A lysine in a short loop, just past a helix that ends in leucine and phenylalanine, stood out on one face of the target, large ribosomal subunit protein uL23. The binder was an antibody Fv, with heavy chain (HC) and light chain (LC) numbered sequentially along each chain rather than by an antibody convention. Every structure and change in binding described here was computed by a model, and none was measured.

Target: MNLNDVIKGPLITEKLDKAREKFRQYSFIVDRKATKHDVARAVETLFKVTVEGVNTNIVRGKIKRVGRSIGKRPNFKKAVVTLKQGDSIELFEGGAA

Starting design: VH: QVQLQESGAEVMKPGASVKISCKATGYIFTDAFMEWMKQRPGGGLEYIGEIRPRNGDTYYNEKFKGKATFTADTSSNTAYMQLSSLTSEDSAVYYCARVHPGESYWGQGTTLTVSS VL: DIELTQSPATLSVTPGDSVSLSCRASQSVLFFLHWYQQKSHEPPRLLIKYTSQLISGIPSRFSGSGSGTDFTLSINSVETEDFGMYFCGQRFSHPVTFGGGTKLEIK

Folding the sequences together gives this model.
Amino acid sequence: MNLNDVIKGPLITEKLDKAREKFRQYSFIVDRKATKHDVARAVETLFKVTVEGVNTNIVRGKIKRVGRSIGKRPNFKKAVVTLKQGDSIELFEGGAA
Amino acid sequence: QVQLQESGAEVMKPGASVKISCKATGYIFTDAFMEWMKQRPGGGLEYIGEIRPRNGDTYYNEKFKGKATFTADTSSNTAYMQLSSLTSEDSAVYYCARVHPGESYWGQGTTLTVSS
Amino acid sequence: DIELTQSPATLSVTPGDSVSLSCRASQSVLFFLHWYQQKSHEPPRLLIKYTSQLISGIPSRFSGSGSGTDFTLSINSVETEDFGMYFCGQRFSHPVTFGGGTKLEIK
């Protein structure tokens, strides 16, 4: 799979921020067709880090209401990537606040 | 203290090949990628590509496929770039760069002059 | 390939002036935009990583901002040591690409 197509974006929540600090774990929204191997390769190449492990799961879309209509947001694939000691990805501290 | 020592300046004739070396010290050579860049006089930087010394994986910018070939020797902590079929367009300063999260260390540059 | 367009090409200033350098990407690079300084006869030096994160040892008069396609490097009160070339570079998508540079020179 093309490396440019694997990572769709970062996934940031309060719990994931703590996991990042304590366990060197970083979460991403990834292409649904991406395997753990695809994710590891993409993260290592794009961020120049060493990946120790990857866990993926499908996160179910939430049901939403728009007026009298009911819809469902698309499911997405989440990847949690564990880095080698001494490696980090600091993209979440970027500055346009 | 990370240091990248490139091989010395080269003067070459058109059609020849040259191999530029980049010896790394001050870090674990297999823990980081090595990138190669080209800079012509008065010009901007061009990314040639990269090698991962741990496993030999390479990526080449399409502009440089067939021109540049990367190798790495983990026993000597040295990365190499070979440039083939040299033309005057290959005259430039060539940098190796060790890229790791939050850091970027560059060699001093190797000046290549291709003249008839 | 993601094209980075820097402006202006040359910026002539007196020490003490404050300046802004622009970098525009042909498509989004999220926050994966980095700034480099290059002085004559030296390799480039990383100033700012990930849009706005100042590299250790770089003076606080340098700052970066932006996201997506539009990025700015600011130098508050330029000092004589700041003259030289400035490049933006993106590492979001292969191949890595750089802008054409902005020359900061003494007026």

The starting design had no reliable docking position, and it served as the first baseline, the best design so far.

Round 1 changed LC tyrosine 50 to phenylalanine, in CDR-L2, and the predicted effect was negative. The substitution kept the ring and removed its hydroxyl. Neither version docked convincingly, so no contact could account for the loss, and the tyrosine stayed.

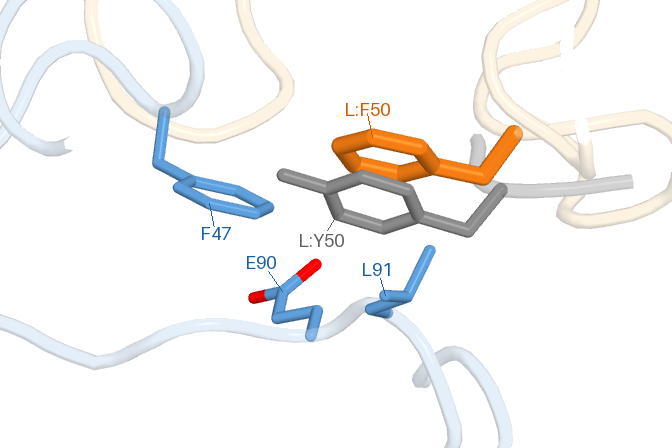
LC tyrosine 50 to phenylalanine near target Phe47, Glu90 and Leu91, with the old side chain gray, the new one orange and target residues blue. The close-ups each come from a single predicted structure, whose polar contacts are dashed; the text goes by what most predictions agree on, which may be fewer bonds.

In round 2, LC leucine 30 to arginine, in CDR-L1, left the score essentially unchanged. A long, positive side chain replaced a hydrophobic one, but the placement remained uncertain and the leucine was kept.

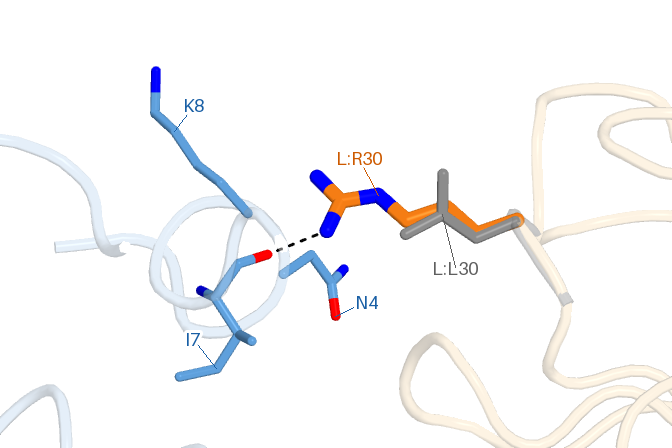
LC leucine 30 to arginine, with the old binder laid onto the new pose, near target Asn4, Ile7 and Lys8.

Round 3 took HC proline 101 to arginine, in CDR-H3, and the result was expected to be a stronger binder. The Fv now had a credible pose, in which HC Arg101 made a backbone-to-backbone hydrogen bond with target Lys48 and another hydrogen bond to target Ser88. Proline has no amide hydrogen and restricts the main chain, so removing it may have let the loop pair with the target's backbone, while arginine added a long polar reach. This design became the baseline.

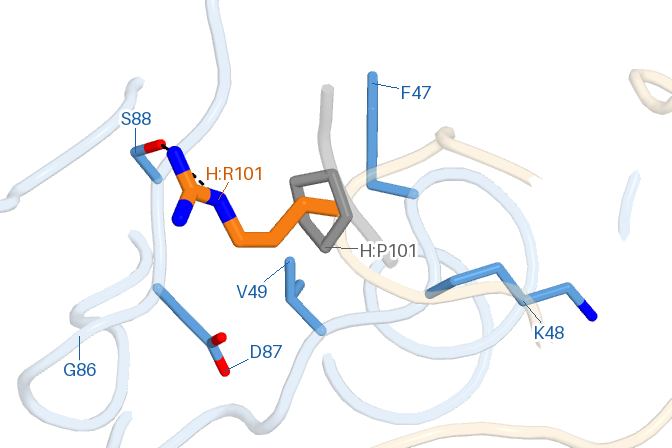
HC proline 101 to arginine, with target Phe47, Lys48, Val49, Gly86, Asp87 and Ser88.

LC phenylalanine 92 to valine, in CDR-L3, was inferior by the score in round 4. The ring had rested against Asn4 in the target's N-terminal helix, and with valine the model could no longer place the Fv with confidence. The broad aromatic face probably helped steady that edge of the interface, and it was retained.

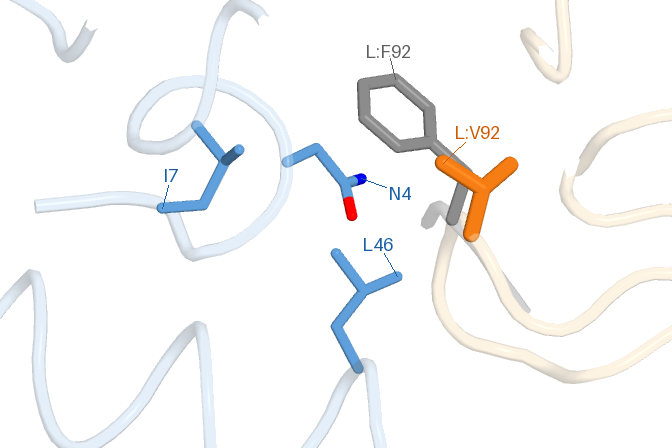
LC phenylalanine 92 to valine, with target Asn4, Ile7 and Leu46.

Round 5, LC tyrosine 50 to histidine, had a neutral predicted effect. Both rings lay against target Phe47. Elsewhere, hydrogen bonds involving backbone appeared from HC Arg101 to target Phe47 and from LC His94 to target Asn4, while LC Gln53 lost its packing on target Glu90 and LC Phe92 its packing on Asn4. These changes may have cancelled, and the baseline stood. That histidine was tolerated where phenylalanine was not hinted at a preference for a polar ring, although the two were tested on different baselines.

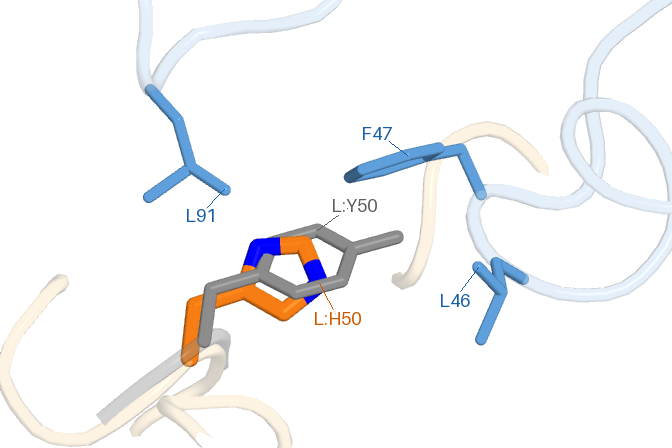
LC tyrosine 50 to histidine, with target Leu46, Phe47 and Leu91.

The score also held level in round 6, with HC valine 99 to alanine in CDR-H3. Alanine still touched target Lys48, as valine had, and LC Tyr50 picked up a contact with target Leu91. Valine's extra bulk seemed dispensable, but removing it brought no advantage and the substitution was not adopted.

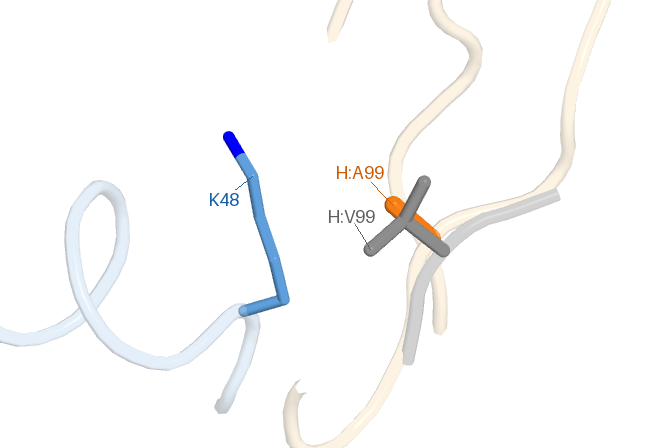
HC valine 99 to alanine, beside target Lys48.

Round 7 changed HC arginine 54 to lysine, in CDR-H2, giving what was expected to be a weaker binder. Arginine had grazed target Thr50 and Lys84, whereas lysine grazed only Thr50. Farther away, HC Arg101 gained a salt bridge to target Glu90, and LC Phe31 lost its contact with target Pro10. The charge was conserved and the local contacts were faint, so they offered no clear explanation. Arginine remained.

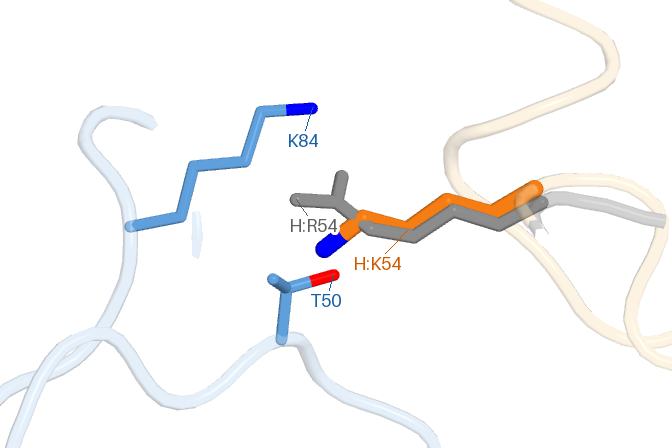
HC arginine 54 to lysine, with target Thr50 and Lys84.

For HC glutamate 35 to aspartate, in CDR-H1, round 8 predicted no real change. Glutamate had formed a salt bridge with target Lys48, and aspartate, one methylene shorter, made no lasting contact. Perhaps the retained negative charge still suited the lysine from a distance, or the second acid on that lysine, HC Glu50, was enough. The baseline kept its glutamate.

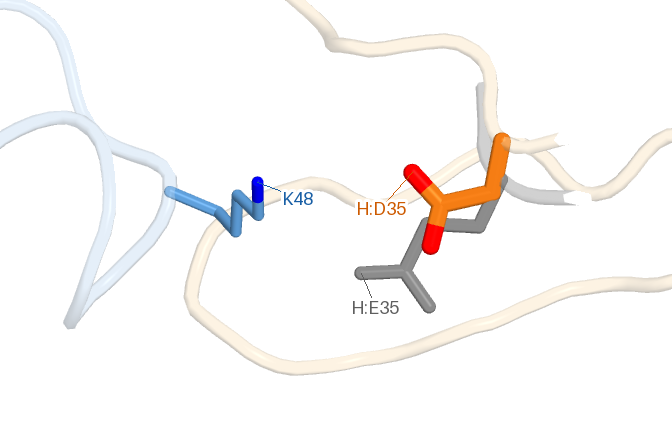
HC glutamate 35 to aspartate, near target Lys48.

Round 9 took LC histidine 94 to glutamine, in CDR-L3, and the predicted effect was positive. Histidine had packed against target Leu3, and glutamine kept that contact while also reaching target Thr45. HC Phe33 gained a contact with target Glu44 as well. A flexible, neutral side chain plausibly fitted between the two helices better than a rigid ring. The substitution joined HC Arg101 in the baseline.

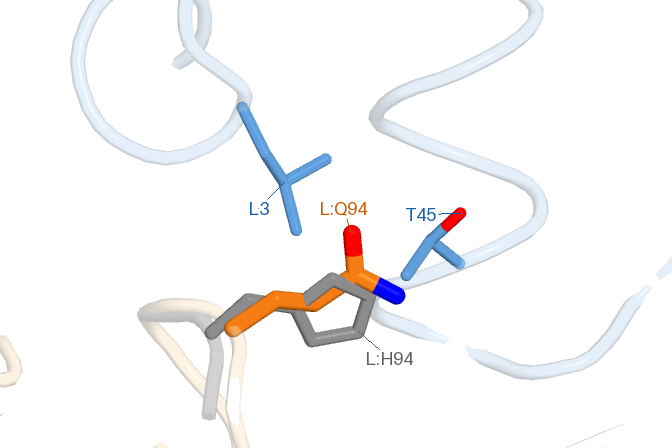
LC histidine 94 to glutamine, with target Leu3 and Thr45.

In round 10, HC phenylalanine 33 to isoleucine, in CDR-H1, was far inferior by the score. The ring had lain against target Glu44 and Lys48, whose side chains offer hydrocarbon stems beneath their charged tips. With isoleucine the Fv docked differently, and the new residue only brushed Gly94 and Gly95 in the target's C-terminal tail. A branched aliphatic group apparently could not replace the flat ring, and the substitution was dropped.

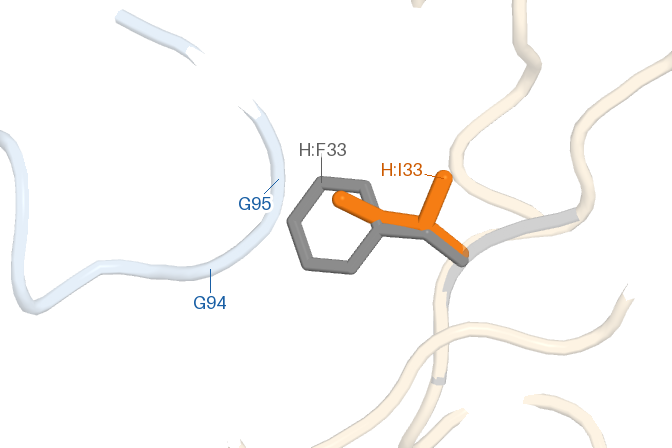
HC phenylalanine 33 to isoleucine, with the old binder laid onto the new pose, near target Gly94 and Gly95.

HC glutamate 50 to asparagine, in CDR-H2, had a negative predicted effect in round 11. The salt bridge to target Lys48 disappeared, asparagine found no steady partner, and the pose changed. Unlike the aspartate of round 8, this substitution removed a charge as well as shortening the side chain. A partly enclosed lysine needs countercharge, which may explain the difference, though the two positions might simply have been unequal in importance. Glutamate stayed.

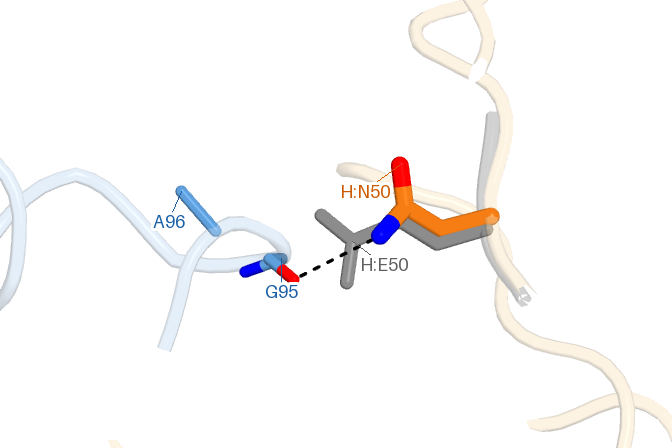
HC glutamate 50 to asparagine, with the old binder laid onto the new pose, near target Gly95 and Ala96.

Round 12 changed HC phenylalanine 33 to serine, and a weaker binder was expected. The small polar residue held no consistent contact, the packing on target Glu44 and Lys48 was gone, and the Fv again sat differently. Serine presumably offered too little surface to support those side chains, and it was discarded.

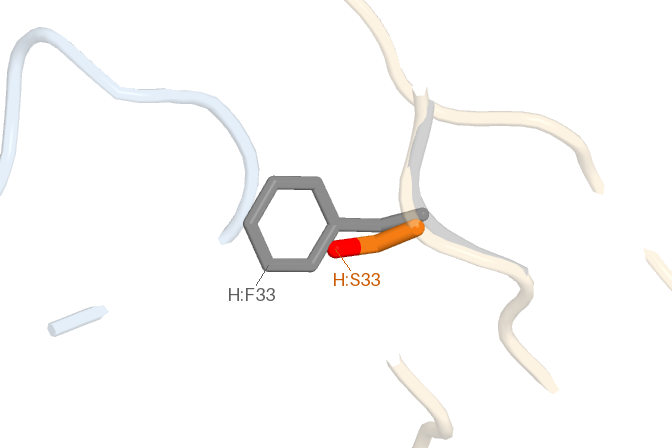
HC phenylalanine 33 to serine, with the old binder laid onto the new pose and no target residue close enough to draw.

With HC phenylalanine 33 to leucine, round 13 produced a design inferior by the score. Leucine packed against target Gly94 in an altered pose, instead of against Glu44 and Lys48. Isoleucine, serine and leucine had all displaced the Fv, suggesting that hydrophobicity alone was insufficient and that the ring's size, shape or attraction to the lysine's charge mattered. Phenylalanine was kept.

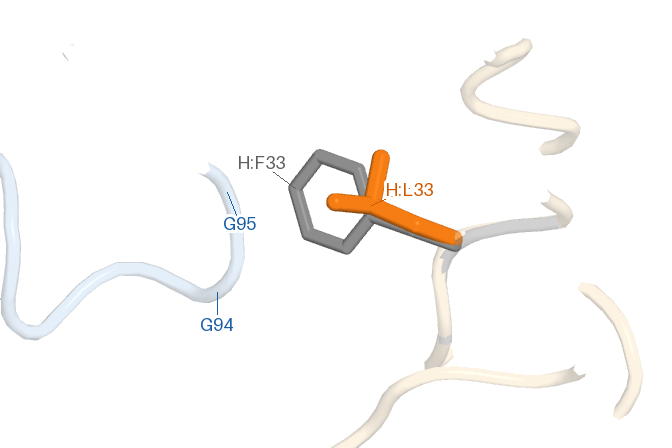
HC phenylalanine 33 to leucine, with the old binder laid onto the new pose, near target Gly94 and Gly95.

Round 14 repeated LC phenylalanine 92 to valine, now with LC Gln94 present, and the predicted effect was strongly negative. Valine still touched target Asn4, but LC Ser93 lost its contact with that residue and LC Phe31 came off target Phe47. Together with round 4, this suggested that the ring supported the neighbouring light-chain contacts as well as making its own. The baseline was unchanged.

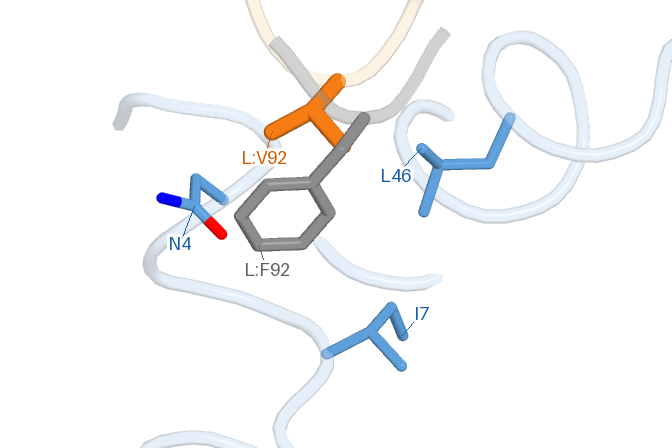
LC phenylalanine 92 to valine on the LC Gln94 baseline, with target Asn4, Ile7 and Leu46.

In round 15, LC arginine 91 to valine, in CDR-L3, was superior by the score. Arginine had placed a positive charge close to target Lys48. Valine made only glancing contact with target Leu46, and HC Phe33 lost its packing on target Glu44. With so little new contact, the gain most likely came from relieving the repulsion beside the lysine. The substitution was carried forward.

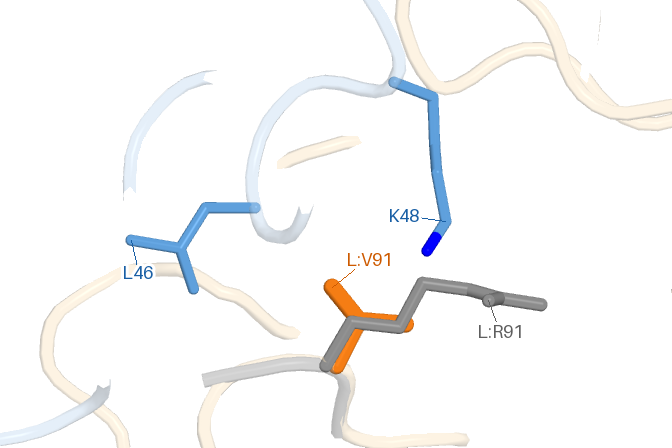
LC arginine 91 to valine, with target Leu46 and Lys48.

That design was the best overall. It combined HC Arg101, LC Gln94 and LC Val91, had a confidently modelled interface, and was expected to be a far stronger binder than the starting Fv.

Final design: VH: QVQLQESGAEVMKPGASVKISCKATGYIFTDAFMEWMKQRPGGGLEYIGEIRPRNGDTYYNEKFKGKATFTADTSSNTAYMQLSSLTSEDSAVYYCARVHRGESYWGQGTTLTVSS VL: DIELTQSPATLSVTPGDSVSLSCRASQSVLFFLHWYQQKSHEPPRLLIKYTSQLISGIPSRFSGSGSGTDFTLSINSVETEDFGMYFCGQVFSQPVTFGGGTKLEIK

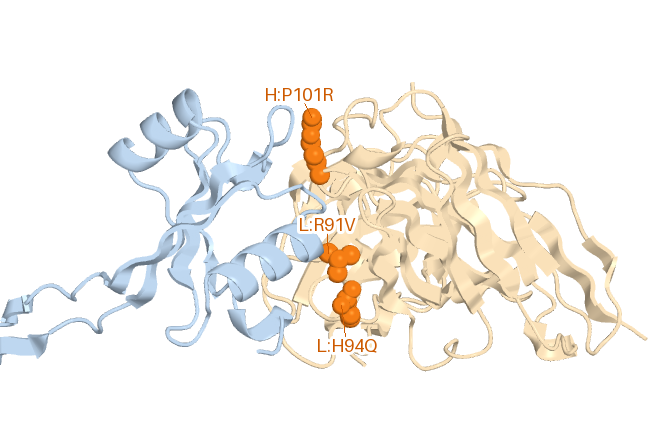
The whole final complex, with the target pale blue, the binder pale orange and side chains that differ from the start as orange spheres.

The predictions favored a binder built around target Lys48, with acids at HC 35 and 50 to meet its charge, phenylalanine at HC 33 and a small hydrophobic residue at HC 99 against its side chain, and a neutral residue at LC 91. They also favored a CDR-H3 able to pair with the target's backbone, as HC Arg101 and Gly102 did at Lys48 and Phe47. In the final model, that arginine also formed a salt bridge with target Asp87 and a hydrogen bond to the backbone of Gly86.

The hydrophobic patch of target Leu46, Phe47 and Leu91 was covered by aromatic rings at LC 31, 32 and 50, with the tyrosine at 50 also hydrogen bonding to the Leu46 backbone. At the neighbouring helices, the model preferred phenylalanine at LC 92 against target Asn4 and glutamine at LC 94 against target Thr45. Salt bridges from HC Asp31, HC Arg52 and LC Lys49 to target Lys84, Glu44 and Glu90, respectively, lined the rim, though none was tested by substitution.

The predictions argued against proline at HC 101, positive charge beside target Lys48, losing the acid at HC 50, and giving up the rings at HC 33 or LC 92. Phenylalanine at LC 50 and lysine at HC 54 were also disfavored, for less clear reasons.